# Reshaping a nanobody against a Desulfonatronum plasmid stabilization protein

The target is a plasmid stabilization protein from Desulfonatronum: MKQVWFYPDAEIEMTEAAAFYEKQQSDLGKRFLTAVQDAVNRIVINPRLYPAVELDVRRCLTKTFPVGVLFRERPDEIIVVAVMHLHRYPNYWKHRNTTPPHPIKL

The starting binder is a 126-residue nanobody: QVQLVESGGGLVQAGGSLRLSCAASGRIFDIIAMGWFRQAPGKEREIVGAIRWFGGNTYYADSVRGRVTISRDYAQNTVYLQMNSLKPEDTAVYYCAAAKASPYGYGLDEEDVAYWGQGTQVTVSS

Co-folded model of the target and the binder:
């Protein structure tokens, strides 16, 4: 199965959203991250199931939060471009100027 | 703040196996990668391996490749280090480490580690 990488801005966005939800209710941040992981798992299984929203970027919605996972498919990897709240401007992520994730040298 | 607590260290004979655990608590939502470093007496601390929390990509240092496996449990906020075919040169204090999300985004290089555990001793007897 393809490996999954996040653009740095997408990771920051996701962790900030989790902190926001956790502040609203204990464990809600954990449930949010679980919902994102579920969406990522569904993307990995069949990335082409999810409709393109712009050129080569597709969107998989989480089941329980108002959040979409925007991603690109590469031959050997899935790249998450955004973890997007559905009320944001649709194109706010398009100017993200990120280098693809380094192969892990963590 | 995040606290990391290691367990599973101890004494084992050469050729044996150990499984280390590292449980994370506190503000864990900032964590994007976790991993393990080790420091033998008189040596510099070195990375053993790491896992990205989302996506699950793993890295292993050449000195342990093929003998260790890192895995994670989302429900328990825990990372594991399974070590097999242990050698006396694997004797060290093993430290759990975690990195936060940042605009520069990638690493578990030692200087990028945001949180350290207190360490657990692994001793491999010949």
């Amino acid at each position: 199965m393809k490996q999954v990488w996040f653009y740095p801005d997408a990771e920051i966005e996701m962790t900030e959203a989790a902190a926001f939800y956790e502040k609203q209710q204990s464990d809600l941040g954990k449930r949010f991250l679980t919902a994102v992981q579920d969406a990522v798992n569904r993307i990995v299984i069949n990335p082409r199931l999810y409709p393109a929203v712009e050129l080569d970027v597709r969107r998989c919605l989480t089941k329980t939060f108002p959040v979409g996972v925007l991603f690109r498919e590469r031959p050997d990897e899935i790249i998450v471009v955004a973890v997007m709240h559905l009320h944001r401007y649709p194109n706010y992520w398009k100017h993200r100027n990120t280098t693809p994730p380094h192969p892990i040298k963590l | 703040q995040v606290q990391l607590v290691e367990s599973g260290g101890g004494l084992v004979q050469a050729g044996g196996s150990l499984r280390l655990s590292c449980a994370a608590s506190g503000r864990i939502f900032d964590i994007i990668a976790m991993g393990w470093f080790r420091q033998a007496p008189g040596k510099e601390r070195e990375i053993v391996g790491a896992i990205r929390w989302f996506g699950g990509n793993t890295y292993y240092a050449d000195s342990v490749r093929g003998r260790v496996t890192i895995s994670r449990d989302y429900a328990q906020n825990t990372v594991y280090l399974q070590m097999n075919s242990l050698k006396p040169e694997d004797t060290a204090v093993y430290y759990c480490a975690a990195a936060k999300a940042s605009p520069y985004g990638y690493g578990l290089d030692e200087e990028d580690v945001a949180y350290w555990g207190q360490g657990t001793q692994v001793t491999v007897s010949s």

The site spans a target strand around Q3 to F6, a helical surface from P8 to V40, and a tail ending at L106. The nanobody's CDR1 loop rests on the helical surface, CDR2 reaches all three parts, and CDR3 meets target I12 and the tail. Binder R52 forms a salt bridge with target E11.

Numbering runs sequentially along each chain and follows no antibody scheme. All structures and binding effects here are computed predictions, with no experimental measurement behind them. Each step is compared with the baseline, the best design so far.

## Step 1: Y59V + G105M

Y59V + G105M leaves predicted affinity about the same. The smaller valine lies against target L106 instead of I104, while methionine reaches target P8 and E11. The nanobody shifts, gaining a contact between its Y106 and target P103 but losing one between its A101 and target I12. These changes may cancel out, and the starting design remains the baseline.

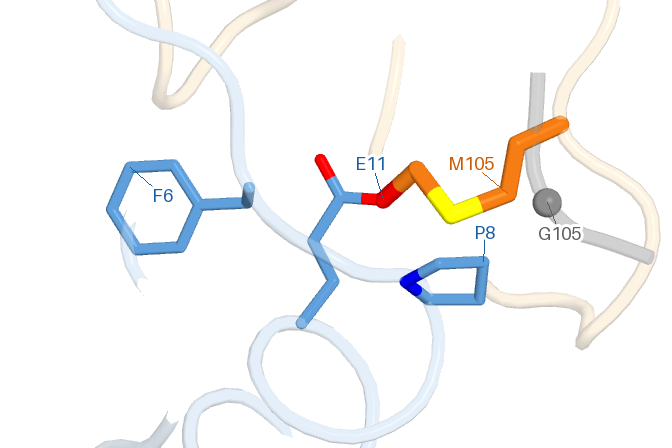
G105M near target F6, P8 and E11, with the old side chain in gray, the new one in orange and target residues in blue. Each close-up shows one of several predicted models, with close polar atoms joined by dashes; the text counts only contacts that most of the models share.

## Step 2: F29Y + F54L

F29Y + F54L brings a predicted gain and becomes the baseline. Binder position 29 trades a broad helical contact for one centered on target E22, a polar neighbor that may suit tyrosine's hydroxyl. Leucine at 54 keeps target F6 and M14 and exchanges L33 for Q37. The backbone of binder G55 also gains a hydrogen bond to Q37, perhaps because the smaller leucine lets the loop settle.

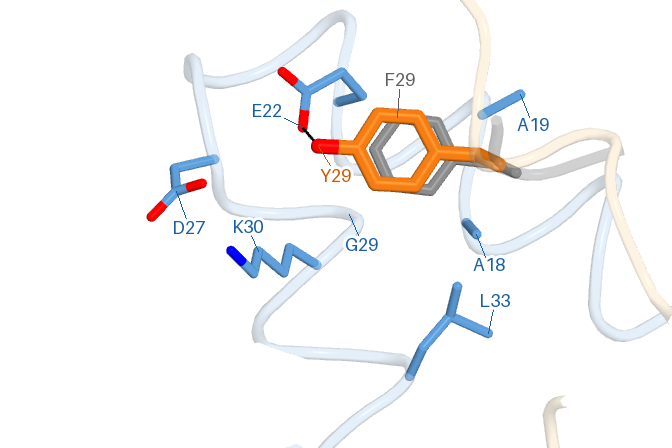
F29Y beside target A18, E22, K30 and L33.

## Step 3: A101E + Y106I

A101E + Y106I is expected to reduce affinity sharply and is dropped. In the baseline, binder A101 rests on target I12 and binder Y106 on target I104. The variant cannot be placed reliably, so its contacts are unknown. Glutamate may be a poor match for hydrophobic I12 and its acidic neighbor E11, though either swap could be responsible.

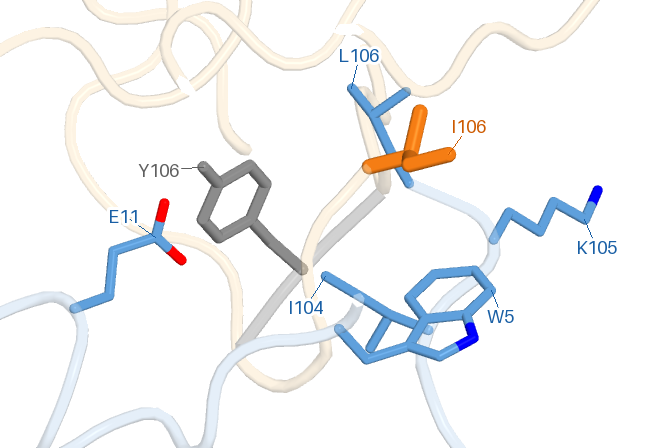
Y106I laid onto the baseline pose, near target E11, I104 and L106.

## Step 4: Y104V + Y106L

With Y104V + Y106L, predicted affinity decreases steeply, so both tyrosines stay. Binder Y104 has no consistent target partner, whereas Y106 leans on target I104. Replacing both rings leaves no dependable binding arrangement, possibly because the smaller hydrophobic side chains change how CDR3 folds.

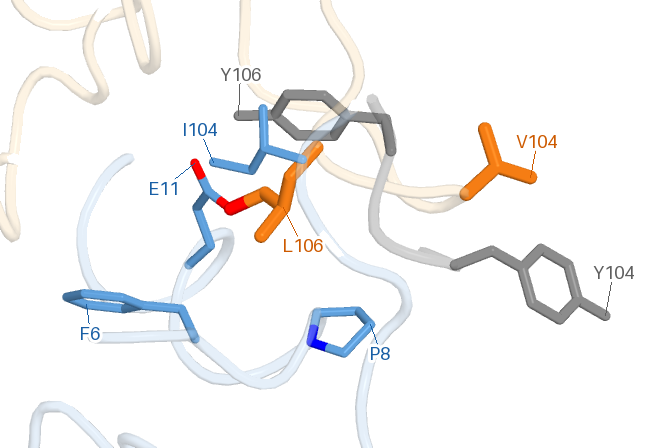
Y104V and Y106L with target F6, P8, E11 and I104.

## Step 5: Y59D + S102K

The result of Y59D + S102K is a predicted loss, and the baseline holds. Binder Y59 lies against target K105 beforehand, and binder S102 grazes target P8 and I12. Aspartate might seem a natural partner for lysine, but it gives up the ring's broad surface, while the other swap puts a charge near nonpolar residues. With the variant's position uncertain, both explanations are tentative.

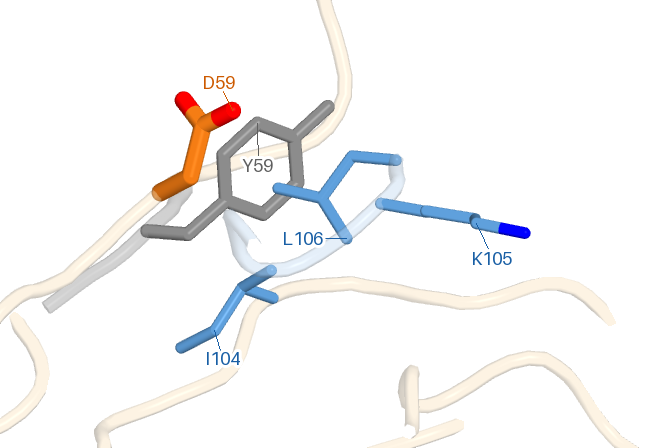
Y59D beside target I104, K105 and L106.

## Step 6: R52F + N57F

R52F + N57F produces a large predicted loss and is set aside. Binder R52 supplies the salt bridge to target E11 and a hydrogen bond to the backbone of target L106. Binder N57 hydrogen-bonds to the backbone of target V4. A phenylalanine side chain can make none of these bonds, which may explain why no convincing complex emerges.

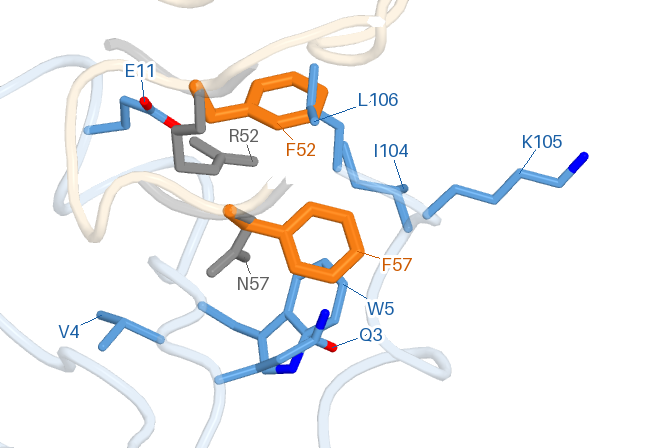
R52F and N57F overlaid on the baseline pose, with target V4, E11 and L106.

## Step 7: T58E + Y106R

Predicted affinity increases with T58E + Y106R, and both swaps carry forward. Binder position 58 only brushes target L106 before and after. Arginine gives up tyrosine's packing against target I104 for a glancing contact with H102. These contacts do not explain the improvement.

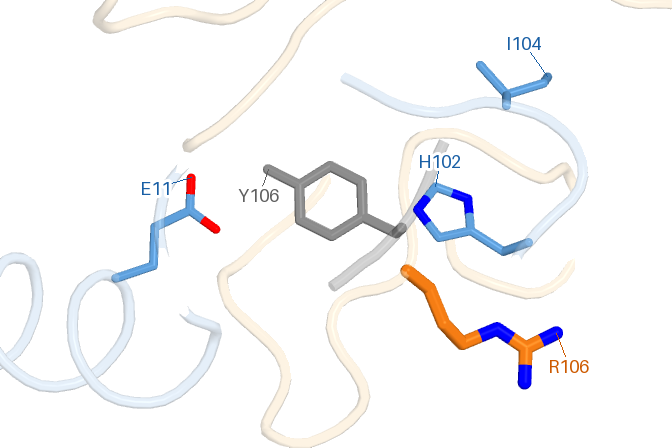
Y106R near target E11, H102 and I104.

## Step 8: I32V + A101P

I32V + A101P is expected to reduce affinity, so the pair is not kept. Valine preserves isoleucine's contact with target E11. Proline holds on to target I12 but trades E11 for T15. That trade, proline's rigid backbone or valine's smaller size could each contribute.

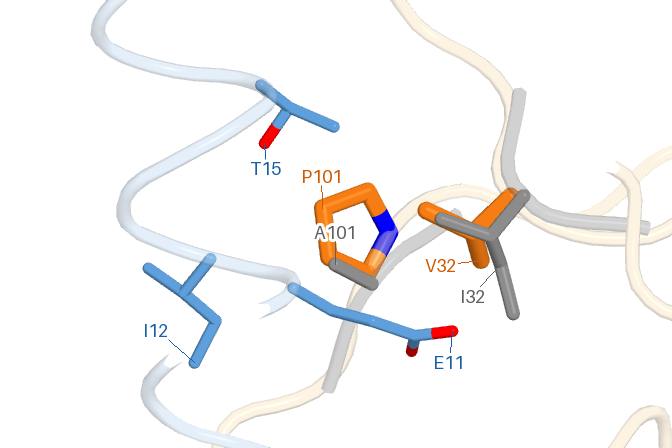
I32V and A101P against target E11, I12 and T15.

## Step 9: E58L + L108F

E58L + L108F makes little difference to predicted affinity, and the baseline stands. Binder position 58 stays peripheral, skimming target Q3 as well as L106. Phenylalanine at 108 turns a light touch on target L106 into fuller packing, but a closer contact does not guarantee a better design.

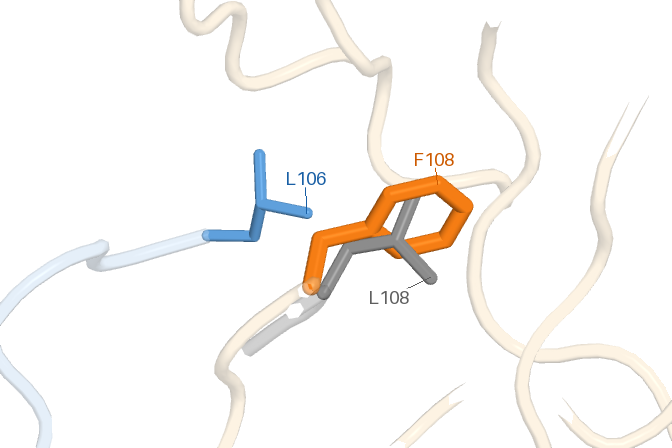
L108F next to target L106.

## Step 10: I28T + Y29P

A large predicted loss follows I28T + Y29P, and neither swap stays. In the baseline, binder I28 meets target K30 while Y29 covers target A18, A19 and E22. The variant has no well-defined placement. Threonine offers less hydrophobic surface, and proline removes the aromatic ring while constraining the backbone, so CDR1 plausibly loses its fit.

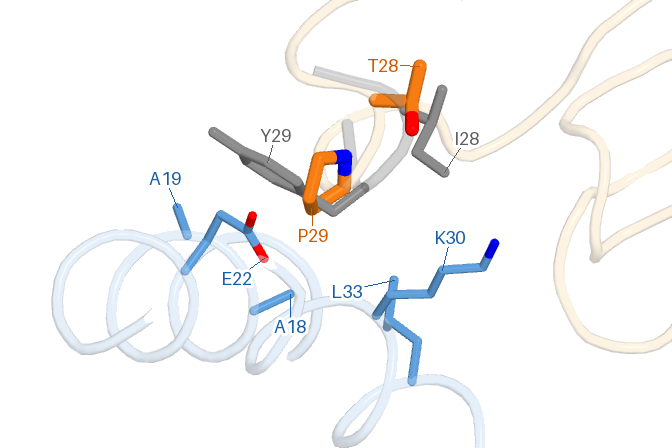
I28T and Y29P by target A18, A19, E22 and K30.

## Step 11: I32V + G55V

I32V + G55V is expected to enhance affinity and gives a new baseline. Binder position 32 still contacts target E11. Valine at 55 adds a hydrophobic side chain against target V4. Glycine's backbone hydrogen bond to target Q37 disappears, but binder L54 now makes one and also reaches target L33. This richer CDR2 interface is a plausible source of the gain, although G55V is not tested alone.

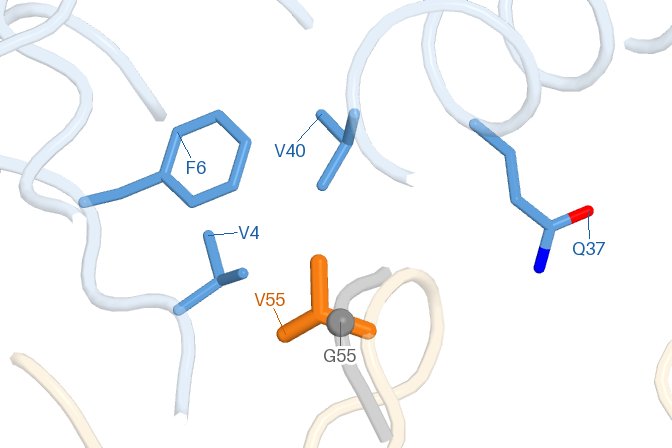
G55V among target V4, F6, Q37 and V40.

## Step 12: D30E + A101P

Predicted affinity holds roughly level with D30E + A101P, so the baseline is unchanged. Either acid at binder position 30 only grazes target T15. Proline adds T15 to alanine's contacts and this time retains both target E11 and I12. Keeping E11 may help explain the contrast with step 8, but the partner swap and baseline differ too.

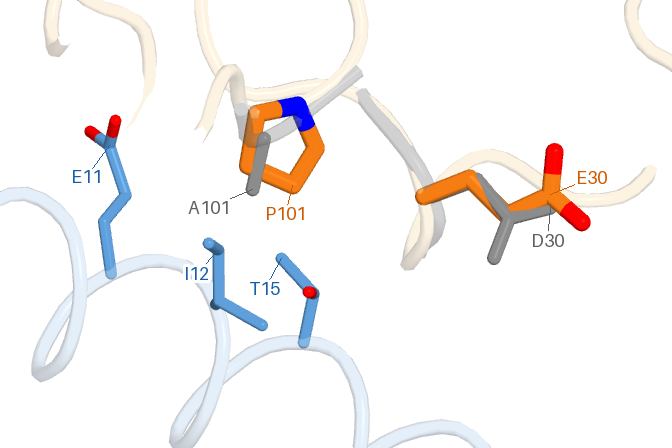
D30E and A101P with target E11, I12 and T15.

## Step 13: N57F + R106K

N57F + R106K sharply decreases predicted affinity and is discarded. No trustworthy complex is modelled. Lysine preserves the positive charge of binder R106, which only skims the target's tail. Suspicion therefore falls more on N57F, which again removes the side chain that hydrogen-bonds to the backbone of target V4.

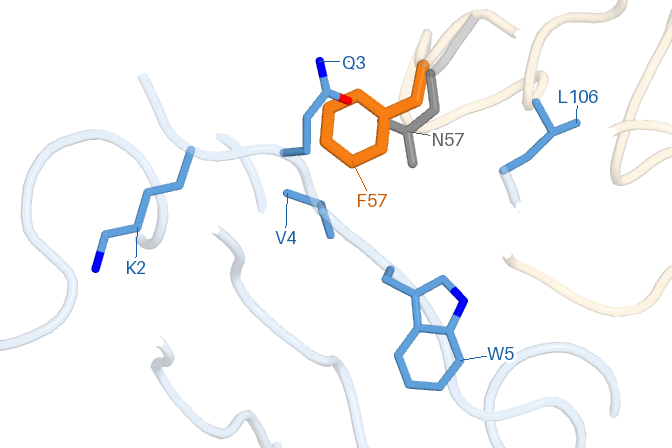
N57F placed on the baseline pose, beside target Q3, V4 and W5.

## Step 14: S102R + Y104F

S102R + Y104F gives a predicted loss and goes no further. Arginine, like serine, makes only faint contact with target P8 and I12, and phenylalanine just reaches P8. Binder I47 and L108 even gain packing against target L106 and I104, respectively. The contacts offer no clear reason for the decline.

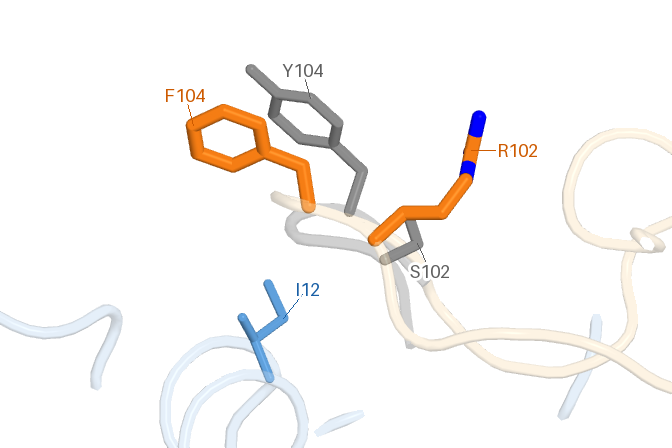
S102R and Y104F near target I12.

## Step 15: A50I + N57L

A50I + N57L is expected to reduce affinity greatly, leaving the baseline in place. The variant's binding geometry is unresolved. Leucine is close to asparagine in size but lacks the amide that bonds to target V4, again suggesting that polarity matters at binder position 57. Isoleucine could also crowd position 50, where alanine lightly touches target L106.

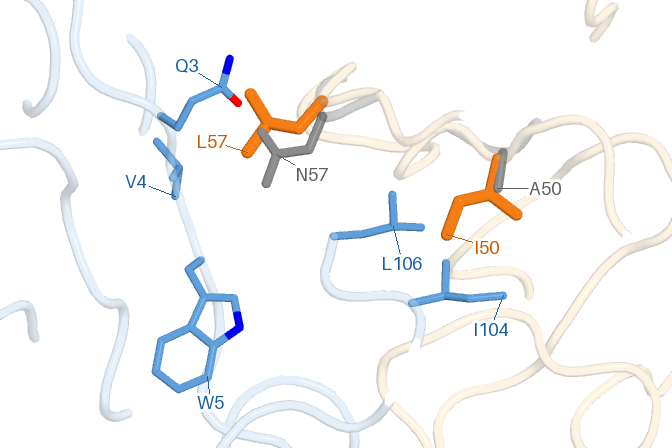
A50I and N57L superimposed on the baseline pose, with target V4, W5, I104 and L106.

## Step 16: L108M + D112G

L108M + D112G is about neutral for predicted affinity and is not adopted. Methionine sits more fully against target L106 than leucine does, while binder position 112 has no lasting target contact in either form. As in step 9, extra packing from position 108 comes without an evident benefit.

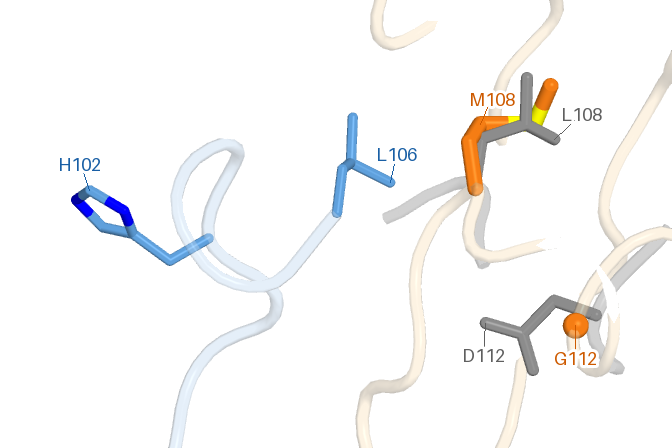
L108M and D112G with target H102 and L106.

## Step 17: D30E + A33I

D30E + A33I delivers a predicted gain, and both swaps join the baseline. Glutamate keeps aspartate's marginal contact with target T15, while isoleucine loses alanine's faint touch on target L106. Direct contacts do not account for the result. The larger side chain at 33 might support the nanobody's own loops, but that is conjecture.

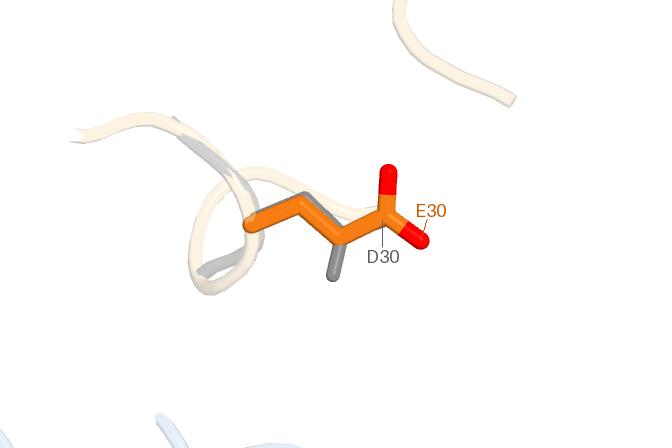
D30E, with no target residue close enough to be drawn.

## Step 18: P103R + G105E

Predicted affinity decreases markedly with P103R + G105E, so the pair is rejected. Binder P103 sits on target I12, whereas arginine only brushes the target's own P103 in the tail. The nanobody shifts: its E105 meets target W5 and P101, and its N57 also meets W5. Meanwhile, binder A101 loses target E11 and I12, and binder Y59 loses target L106. The new contacts apparently cannot replace the old ones.

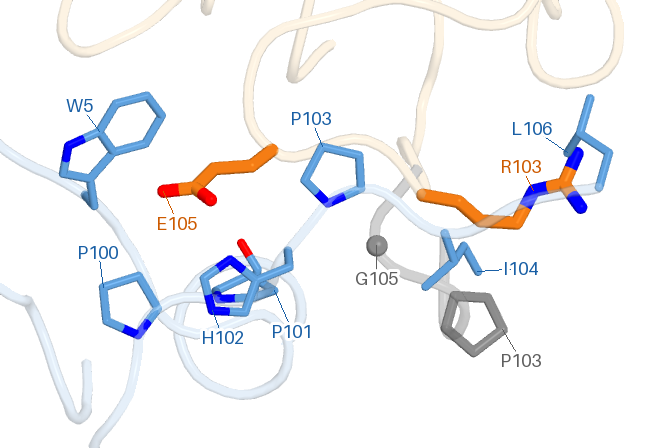
P103R and G105E near target W5, P101 and P103, with the old binder laid onto the new pose.

## Step 19: Y29F + R52S

Y29F + R52S leads to a large predicted loss and is not retained. The variant lacks a reliable placement. Binder Y29, which covers target A18, A19 and E22, simply returns to its starting phenylalanine. Serine at 52 seems the likelier cause, since it is short and uncharged and cannot keep the salt bridge to target E11.

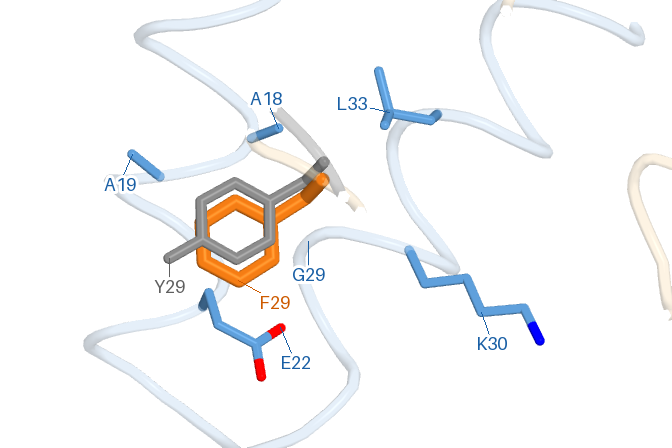
Y29F alongside target A18, A19, E22 and K30.

## The final design

The best design overall is the baseline from step 17: QVQLVESGGGLVQAGGSLRLSCAASGRIYEIVIMGWFRQAPGKEREIVGAIRWLVGNEYYADSVRGRVTISRDYAQNTVYLQMNSLKPEDTAVYYCAAAKASPYGRGLDEEDVAYWGQGTQVTVSS

It carries F29Y + D30E + I32V + A33I + F54L + G55V + T58E + Y106R. Together these swaps give a large predicted gain over the start, with a confidently modelled interface.

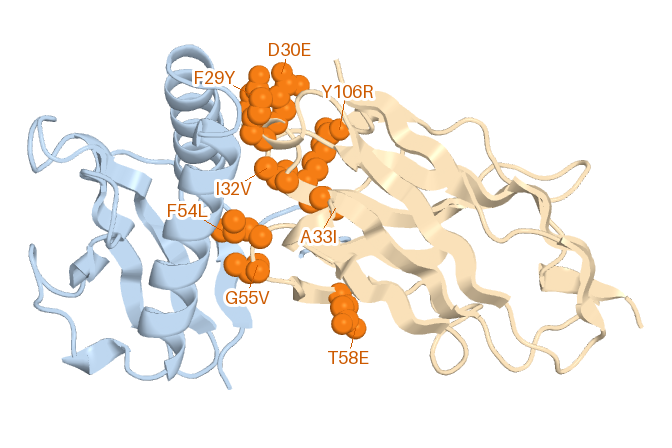
The final complex, with the target in pale blue, the binder in pale orange and side chains that differ from the start as orange spheres.

## What this target wants from a binder

The predictions favor two polar anchors in CDR2: arginine at 52 to pair with target E11, and asparagine at 57 to hydrogen-bond with the backbone of target V4. Every variant replacing either shows a large predicted loss, though always alongside another swap. Between them, the favored side chains are aliphatic, with leucine at 54 against target F6, M14, L33 and Q37, and valine at 55 against target V4.

On the helical surface, the predictions favor binder I28 against target K30, tyrosine at 29 over target A18, A19 and E22, and compact binder A101 and P103 on target I12. Binder V32 adds contact with target E11, and framework Y74 and N77 hydrogen-bond to target K30. Binder I47 and Y59 hold the tail, where further packing from position 108 shows no clear advantage.

The designs to avoid, by these predictions, replace the polar anchors with hydrophobic side chains, put proline at 29, or add charge at binder positions 101 to 103. At binder position 106, arginine appears in a favored pair, while isoleucine, leucine and lysine appear only in disfavored ones. Because every step changes two residues, each of these single-position preferences remains an inference.